# Substitutions in a minibinder against a Uma2 family endonuclease

The site on this target, a Uma2 family endonuclease from the Terrabacteria group, poses a mixed chemical problem. A binder must supply hydrogen-bond partners for the backbone of a β-strand, cover a largely nonpolar helical face beside it, and accommodate a more polar loop at the strand's end. All structures here are modelled, and each effect on binding is a computed judgement rather than a measurement.

Target sequence, possibly one domain of the protein: MAELRVRPLRRIEYEVLVEQGMFGEGEHVQLLDGELVEMSPQGAAHAAVVESLTELLVPALLGKARVRVQLPFAAGDASEPEPDVAVVSAATTRHRHPDSALLVIEVADISCLSTSGGRRASTRKRGSPSTGSSGRLVIPPAGSPIDDDLVRALRDADQR

Starting binder, 81 residues: MPAFLAELVAALRRADDVAADDDDDDPDLEVTVVMPPPDDPDEAYGPFDLPNGRAIFIEVTGTPEATIITLRLVRRDLRRR

The predicted pose of the binder on its target:
């Protein structure tokens, strides 16, 4: 008997399931490379890093870009991750999940990864971070204090 | 790149400081940043030693469209057995 092939779920199909309320109230899922992945609760150390990043980025980018925290990102046809931080241009529509970002940051607990093939193995399908395989990421130059570098890079992106 | 990277390291230090006991099962953390390619590549960073035998290791890789910075808060490598 031939081996069964799993058909990846498309992001558009996943979004219909979300809109129809098909996932229970206790289910926290995201779509990664066509697979529904249940998200684990965050530990305190993970939360502390995300908090520190928002304290850094929100004031630096206010009025110039939008900082999204653990919100869906339309990372191609088969992925809708929820990155811990995604910075998008101020002009990005609010009527759809963003499909591009100026900066993406993901925080992971890797304590068990070497024994179970966990998070890294899941993302190795593309070699990309948890944001999936697509989405054009644009582009700061380096070299100045973080607030200045991010603001400058976001200004440069807006001037395109 | 030192300033943004320094802030990421500081965030990891604060997360490490949140642990109540140095010998507790503090999690190993990984921060992955995807951002535009820098104008000045080829900077070496870290590792940065922390109390309690932990350190922050930093890896910078890239594609034509993006730079990927990975910071790992883990126990110090025990001499590569």
């Amino acid at each position: 008997m031939a081996e069964l092939r799993v058909r990846p779920l498309r992001r558009i199909e996943y979004e219909v399931l979300v809109e129809q309320g098909m996932f229970g109230e206790g289910e926290h899922v995201q779509l990664l490379d066509g697979e529904l992945v249940e998200m684990s609760p965050q530990g305190a150390a993970h939360a502390a890093v995300v908090e520190s990043l928002t304290e850094l980025l929100v004031p630096a980018l206010l009025g110039k870009a939008r900082v999204r925290v653990q919100l869906p990102f339309a990372a191609g046809d088969a992925s809708e991750p929820e990155p811990d931080v995604a910075v998008v241009s101020a002009a990005t529509t609010r009527h759809r999940h963003p499909d591009s970002a100026l900066l993406v940051i993901e925080v992971a607990d890797i304590s068990c990864l070497s024994t179970s093939g966990g998070r890294r193995a899941s993302t190795r399908k593309r070699g990309s971070p948890s944001t999936g395989s697509s989405g054009r990421l644009v582009i700061p130059p380096a070299g100045s204090p973080i607030d200045d570098d991010l603001v400058r890079a976001l200004r440069d992106a807006d001037q395109r | 790149m030192p300033a943004f990277l320094a802030e990421l390291v500081a965030a990891l230090r604060r997360a490490d400081d949140v642990a109540a006991d140095d010998d507790d099962d503090d999690p190993d953390l990984e921060v992955t940043v995807v951002m535009p390619p820098p104008d000045d590549p080829d900077e070496a960073y870290g590792p940065f030693d922390l109390p309690n035998g932990r350190a922050i290791f930093i890896e910078v890789t890239g594609t034509p469209e993006a730079t990927i910075i990975t910071l790992r808060l883990v126990r110090r490598d025990l001499r590569r057995r």

The binder's first strand pairs with the target backbone at Val104, Glu106 and Ala108, and the preceding binder loop meets target Ile110 and Ser111. The binder's first helix lies against target Ala45, Ser52 and Leu56. All substitutions are in the binder, and each mutant is compared with its parent, the best design up to that point.

## Met1→His + Leu8→Glu

Met1→His + Leu8→Glu is flagged for a large predicted loss of affinity. In the parent, binder Met1 has no steady target contact, while Leu8, in the first helix, grazes target Leu53. The mutant cannot be placed reliably on the target. A carboxylate facing a nonpolar surface is a plausible cause, although the substitutions are not tested separately.

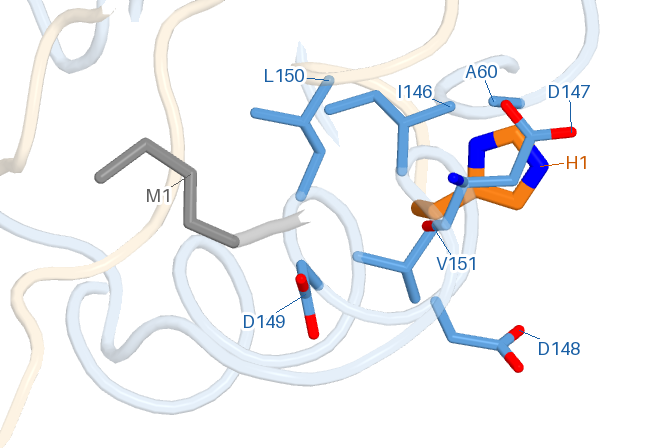
Met1→His, with the mutant laid onto the parent's pose near target Ala60 and Ile146 to Val151; the old side chain is gray, the new one orange and target residues blue. Each close-up shows one of several predicted models, with close polar atoms joined by dashes; the discussion ignores those that don't recur across predictions.

## Phe4→Tyr + Val33→Asp

The binder with Phe4→Tyr + Val33→Asp is expected to bind less tightly than the parent. Binder Phe4, in the first helix, lightly touches target Leu103 and Ile105, and binder Val33, in the pairing strand, rests on that same isoleucine. The mutant adopts a different pose, with Tyr4 on target Leu154 and Asp33 just reaching target Gln30. Both substitutions add polarity at a hydrophobic patch, so either may be responsible.

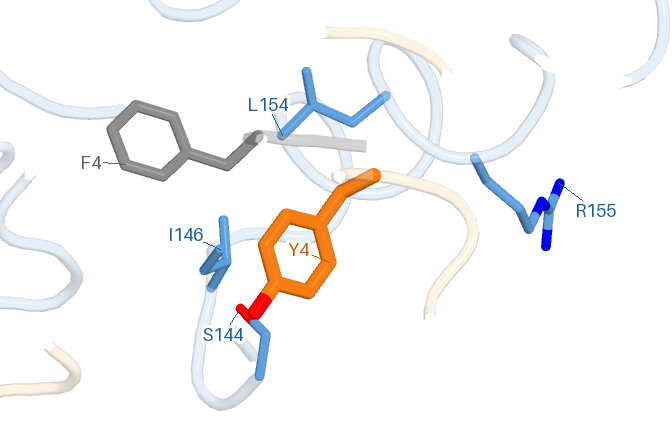
Phe4→Tyr near target Ile146, Leu154 and Arg155, with the parent laid onto the new pose.

## Pro27→Arg

The Pro27→Arg form outperforms the parent in the prediction and becomes the new parent. Proline at this loop position contacts only target Ala45. Arginine keeps that contact, forms a salt bridge with target Asp109 and donates a hydrogen bond to target Ser111. Its long, cationic side chain appears to suit this acidic, polar end of the site. Elsewhere, binder Met35 and Pro36 gain contacts with target Ile146 and Pro145, respectively, while binder Arg72 leaves target Ile110.

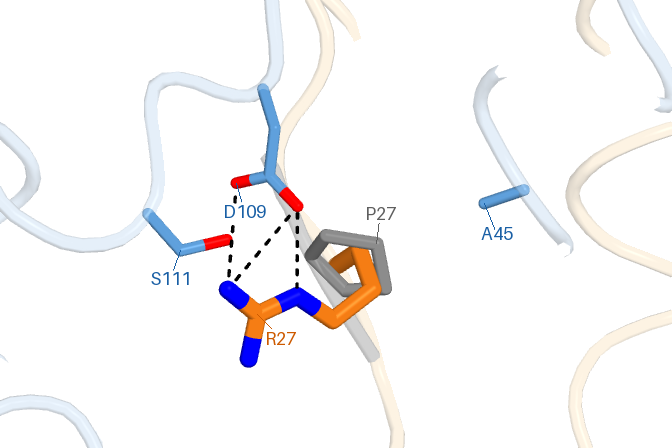
Pro27→Arg beside target Ala45, Asp109 and Ser111, with the parent laid onto the new pose.

## Leu29→Phe

Leu29→Phe registers as a predicted loss of affinity. Binder Leu29, in the pairing strand, sits against target Ala45 and Asp109. Phenylalanine additionally reaches target His46, Val49 and Val107, but the pose shifts. The rigid ring probably fits only by displacing the binder, so wider contact need not mean a better interface.

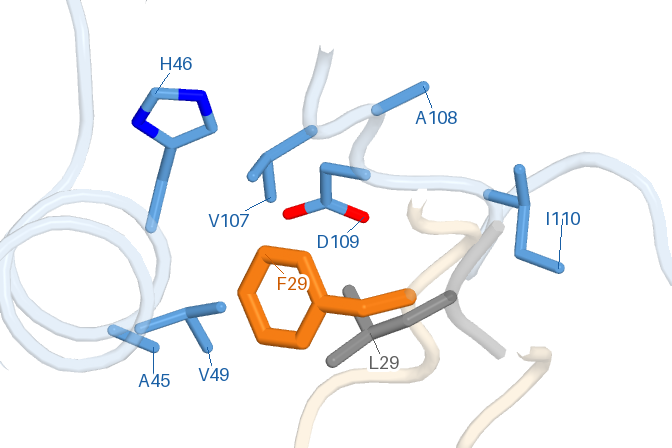
Leu29→Phe among target Ala45, His46, Val49, Val107 and Asp109.

## Thr32→Glu + Val34→Ala

With Thr32→Glu + Val34→Ala, the modelled binder holds the target far more weakly than the parent does. Both strand positions keep their backbone hydrogen bonds, to target Glu106 and Val104. However, Glu32 trades contact with target Leu137 for a hydrogen bond to target Ser128, and Ala34 lacks valine's contacts with target Leu137 and Pro140. The binder also loses the bond from Arg27 to target Ser111 and the packing of Met35 and Pro36. Removing β-branched side chains, which favor strand geometry and provide nonpolar surface, may explain the loss.

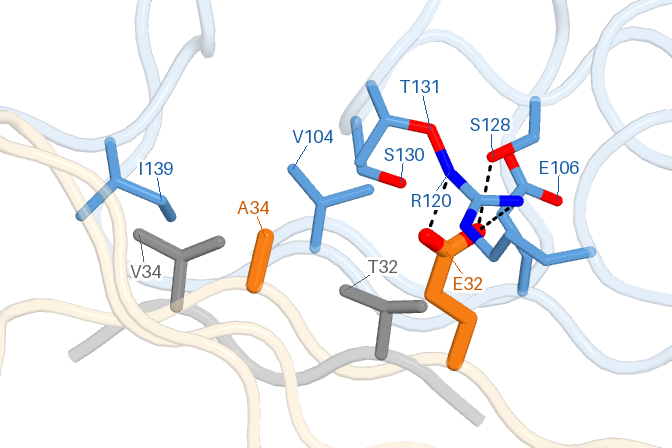
Thr32→Glu + Val34→Ala near target Val104, Glu106, Ser128 and Ile139.

## Ile68→Val

The Ile68→Val form is computed to perform on a par with the parent, which is retained. Neither side chain at this position in the binder's fifth strand contacts the target steadily, consistent with little effect from removing one carbon.

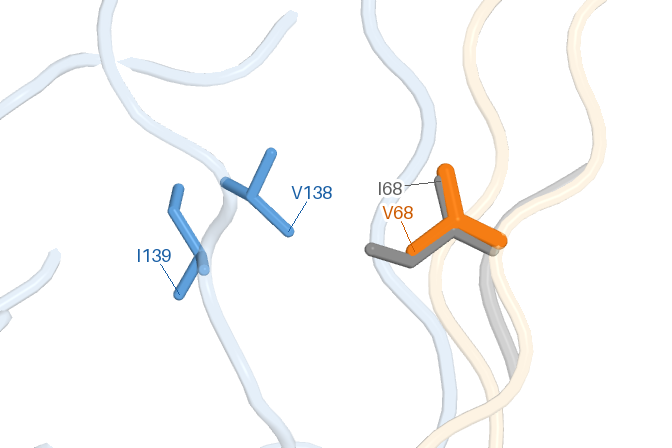
Ile68→Val with target Val138 and Ile139.

## Leu29→Phe + Arg75→Tyr

For Leu29→Phe + Arg75→Tyr, the prediction signals reduced affinity. Binder Phe29 again extends to target His46, Val49 and Val107, while position 75, in the fifth strand, has no steady target contact before or after. Some packing is gained elsewhere, but binder Arg14 and Arg27 lose their hydrogen bonds to target Ser52 and Ser111. The result resembles Leu29→Phe alone, suggesting that the ring is again the liability.

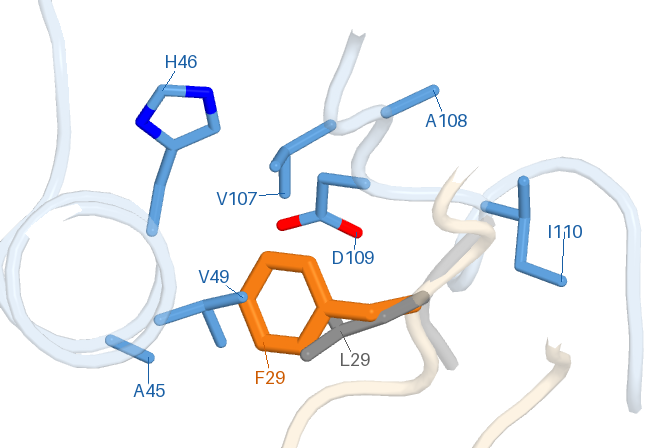
Leu29→Phe in the double mutant, with target Ala45, His46, Val49 and Val107.

## Ala3→Tyr + Glu7→Asp

The binder carrying Ala3→Tyr + Glu7→Asp is predicted to bind more weakly than the parent. In the first helix, Ala3 touches target Asp158, whereas Tyr3 lies against target Val151 and Arg155. Asp7 keeps glutamate's contact with target Leu56 and avoids its close approach to the like-charged Asp158. The pose nevertheless shifts, and binder Arg14 loses its bond to target Ser52. Tyrosine's bulk or aspartate's lower helix propensity could outweigh the electrostatic relief.

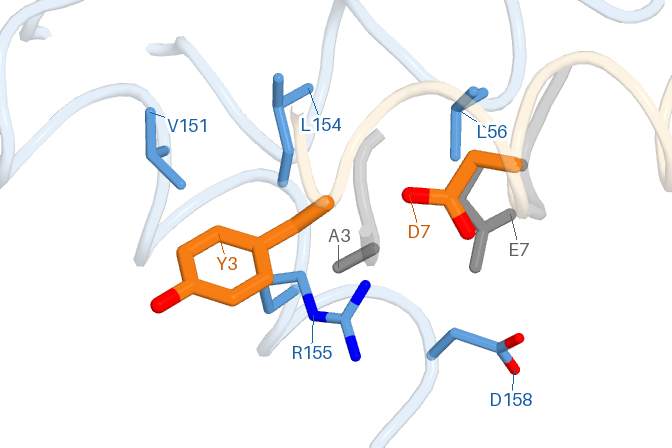
Ala3→Tyr + Glu7→Asp near target Leu56, Val151, Arg155 and Asp158, with the parent laid onto the new pose.

## Asp28→Tyr

Against the target, the Asp28→Tyr form fares far worse than the parent in the model. Binder Asp28, in the loop before the pairing strand, contacts and hydrogen-bonds to target Ile110 and Ser111. Tyrosine keeps the interactions with Ile110 but loses those with Ser111, and neighboring binder Arg27 releases target Ala45 and Ser111. The ring may be too large for the two loops to sit closely together.

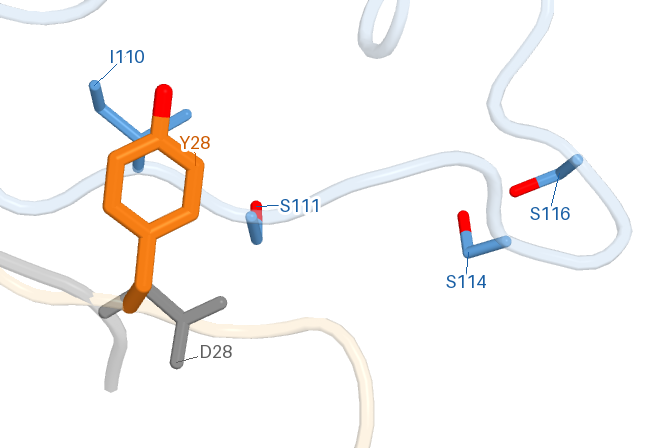
Asp28→Tyr beside target Ile110, Ser111, Ser114 and Ser116.

## Arg14→Lys

Arg14→Lys is marked as neutral for predicted affinity and is not carried forward. Arginine at this helix position hydrogen-bonds to target Ser52, whereas lysine forms a salt bridge with target Glu55. One polar interaction appears to substitute for the other.

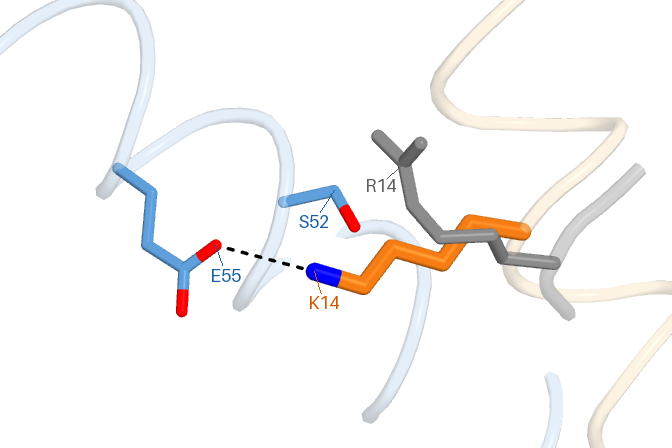
Arg14→Lys with target Ser52 and Glu55.

## Leu29→Lys

The binder with Leu29→Lys is expected to bind far less tightly than the parent. Leucine's contacts with target Ala45 and Asp109 give way to a model with no dependable binding position. Although the aspartate is nearby, lysine probably brings its charge into a mostly nonpolar recess, where shedding water is costly.

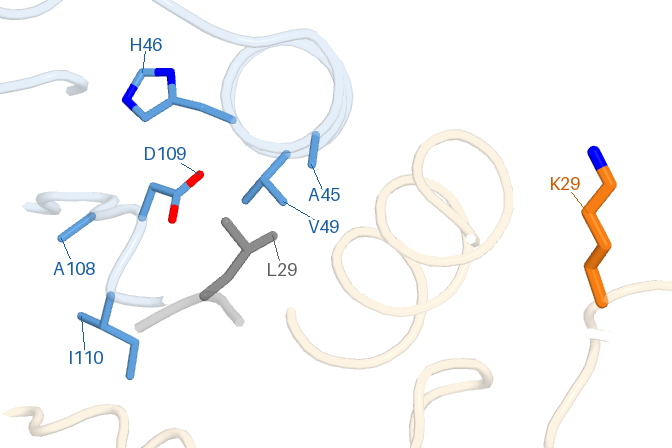
Leu29→Lys near target Ala45, Val49 and Asp109, with the mutant laid onto the parent's pose.

## Ala3→Asn + Leu8→Trp

The Ala3→Asn + Leu8→Trp form roughly matches the parent in the prediction, so the parent stands. Binder Asn3 lacks alanine's contact with target Asp158. Where leucine only grazes target Leu53, Trp8 covers target Leu53, Leu56, Leu57, Leu103 and Ile105. The pose shifts, and binder Phe4, Met35 and Pro36 lose contacts, which may offset the added packing. Together with the earlier glutamate mutant, this suggests that position 8 tolerates nonpolar bulk better than charge.

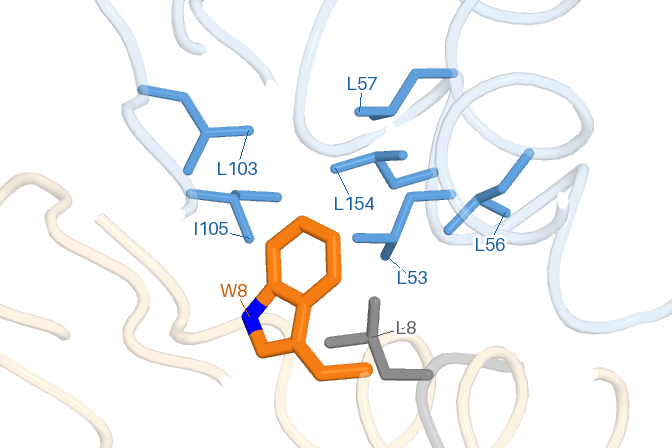
Leu8→Trp against target Leu53, Leu56, Leu57, Leu103 and Ile105.

## Ala11→Ile + Pro36→Ala

Ala11→Ile + Pro36→Ala is flagged for a predicted gain in affinity and becomes the parent. Binder Ala11, in the first helix, scarcely reaches target Val49 and Ser52, while isoleucine sits firmly against both and against target Leu53. In the loop after the pairing strand, Ala36 keeps proline's contact with target Pro145 but not Ile146. Binder Arg14 loses its bond to target Ser52, and binder Val31 leaves target Val107. Fuller hydrophobic packing between the helices is a reasonable explanation, but neither substitution is isolated.

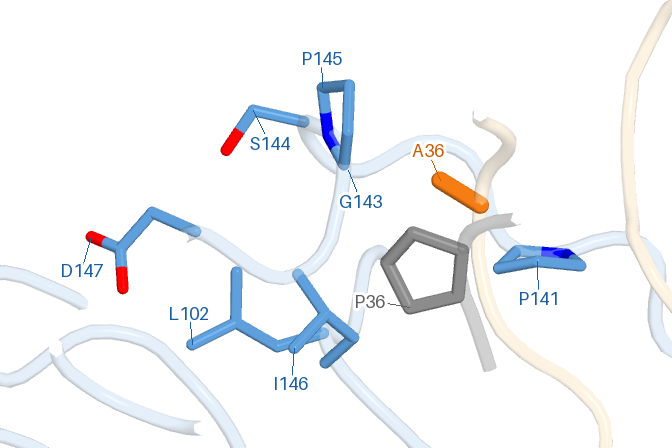
Pro36→Ala near target Leu102, Pro145 and Ile146.

## Pro38→Thr

The binder with Pro38→Thr is modelled as binding more tightly than the parent and replaces it. Neither residue at this loop position contacts the target steadily, and binder Thr32 loses its contact with target Leu137. The contacts do not explain the gain.

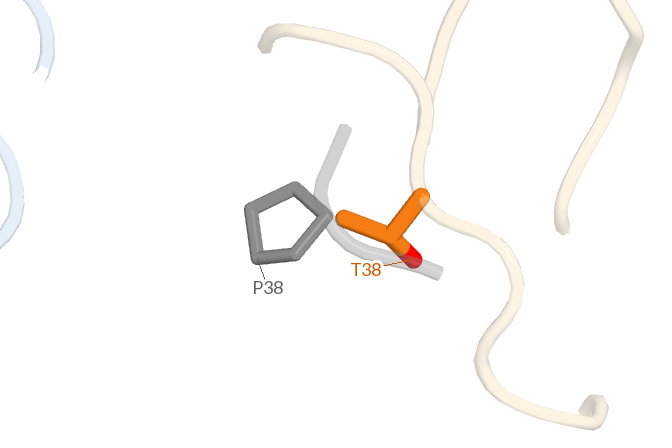
Pro38→Thr, with the parent laid onto the new pose and no target residue close enough to draw.

## Ile11→Val + Leu12→Arg

The Ile11→Val + Leu12→Arg form falls far below the parent in the prediction. In the parent's first helix, Ile11 covers target Val49, Ser52 and Leu53, and Leu12 brushes target Val49. The mutant yields no reliable pose. Because earlier parents dock with the still smaller alanine at position 11, an arginine facing the nonpolar helix is the likelier cause, though this remains an inference.

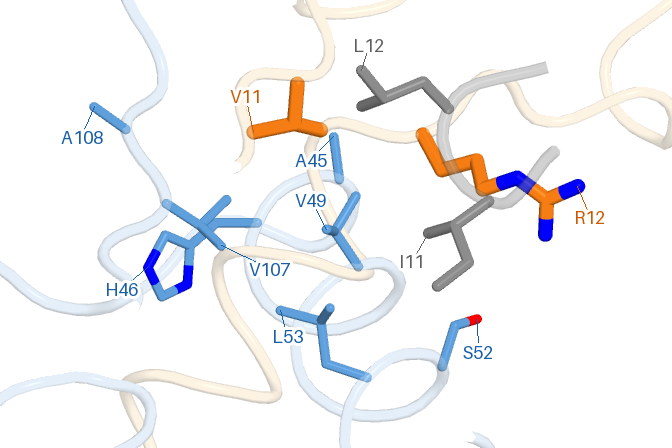
Ile11→Val + Leu12→Arg near target Val49, Ser52 and Leu53, with the mutant laid onto the parent's pose.

## Phe4→Gln + Leu29→Met

Phe4→Gln + Leu29→Met registers as a large loss of predicted affinity. Binder Phe4 rests on target Leu56 in this parent, whereas glutamine moves to target Leu154, as tyrosine does in the earlier mutant. Binder Met29 retains target Ala45 and Asp109 and adds His46, and the pose shifts. The loss could reflect polarity at position 4, a poorer fit at position 29, or both.

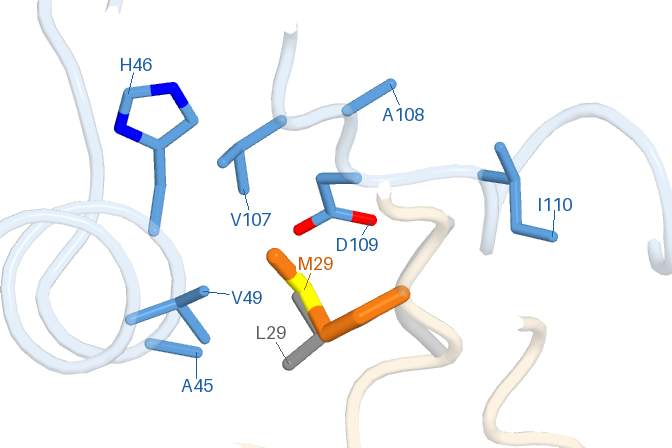
Leu29→Met among target Ala45, His46, Val49 and Asp109.

## Asp28→Ala

The binder with Asp28→Ala is expected to bind about as tightly as the parent, which is kept. Like aspartate, alanine touches target Ile110 and maintains backbone-mediated hydrogen bonds with target Ile110 and Ser111. The pose shifts, binder Ile11 gains target Leu56, and binder Arg27 loses its Ala45 contact, salt bridge and hydrogen bond. Compared with the tyrosine mutant, this suggests that compactness matters more than charge at position 28. It also indicates that the Arg27 interactions can be compensated.

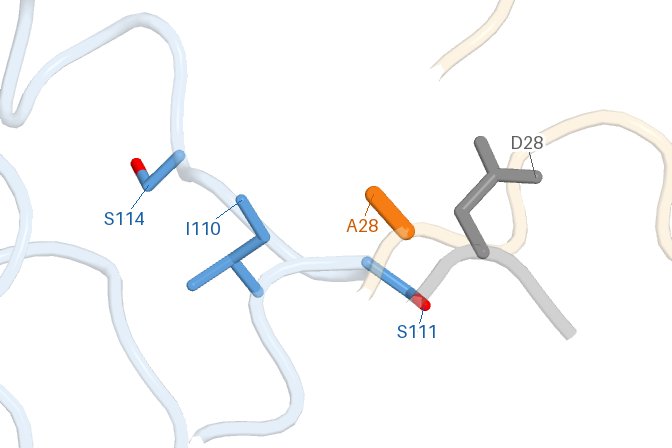
Asp28→Ala beside target Ile110, Ser111 and Ser114.

## The resulting design

The best design carries Ala11→Ile + Pro27→Arg + Pro36→Ala + Pro38→Thr. Its predicted binding is far better than that of the starting binder, and its interface is modelled with confidence.

Final sequence: MPAFLAELVAILRRADDVAADDDDDDRDLEVTVVMAPTDDPDEAYGPFDLPNGRAIFIEVTGTPEATIITLRLVRRDLRRR

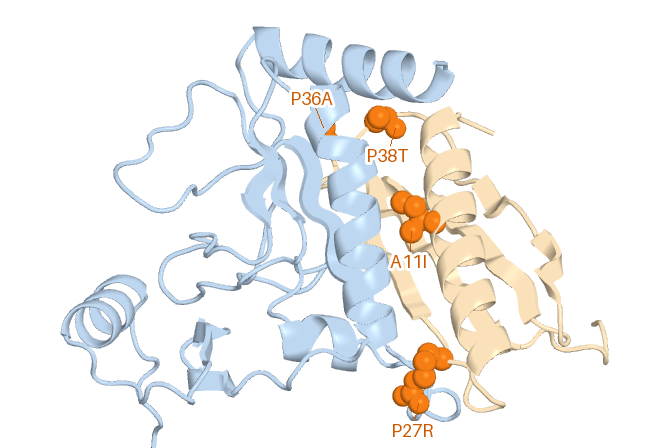
The final complex, with the target pale blue, the binder pale orange and the side chains that differ from the start as orange spheres.

## What the predictions favor at this site

The predictions favor a binder whose backbone at positions 28, 30, 32 and 34 pairs with target Ile110, Ala108, Glu106 and Val104, respectively. Side chains still matter along this strand. The best design keeps β-branched Thr32, Val33 and Val34, with Val33 on target Leu103 and Ile105 and Val34 on target Ile139. Binder position 29 does best with leucine, ahead of phenylalanine and well ahead of lysine.

The binder helix is best kept nonpolar where it faces target Val49, Leu53 and Leu56, with Phe4, Leu8, Ile11 and Leu12, although the evidence comes from paired substitutions. At the polar end, the models prefer arginine to proline at binder position 27, beside target Asp109 and Ser111, and a compact residue at position 28. Either arginine or lysine serves at position 14. Threonine is preferred to proline at position 38, for no evident reason at the interface.

The predictions argue against charge at binder positions 8, 12, 29 and 33, added polarity at position 4, and aromatic bulk at positions 28 and 29, even where a larger side chain touches more of the target.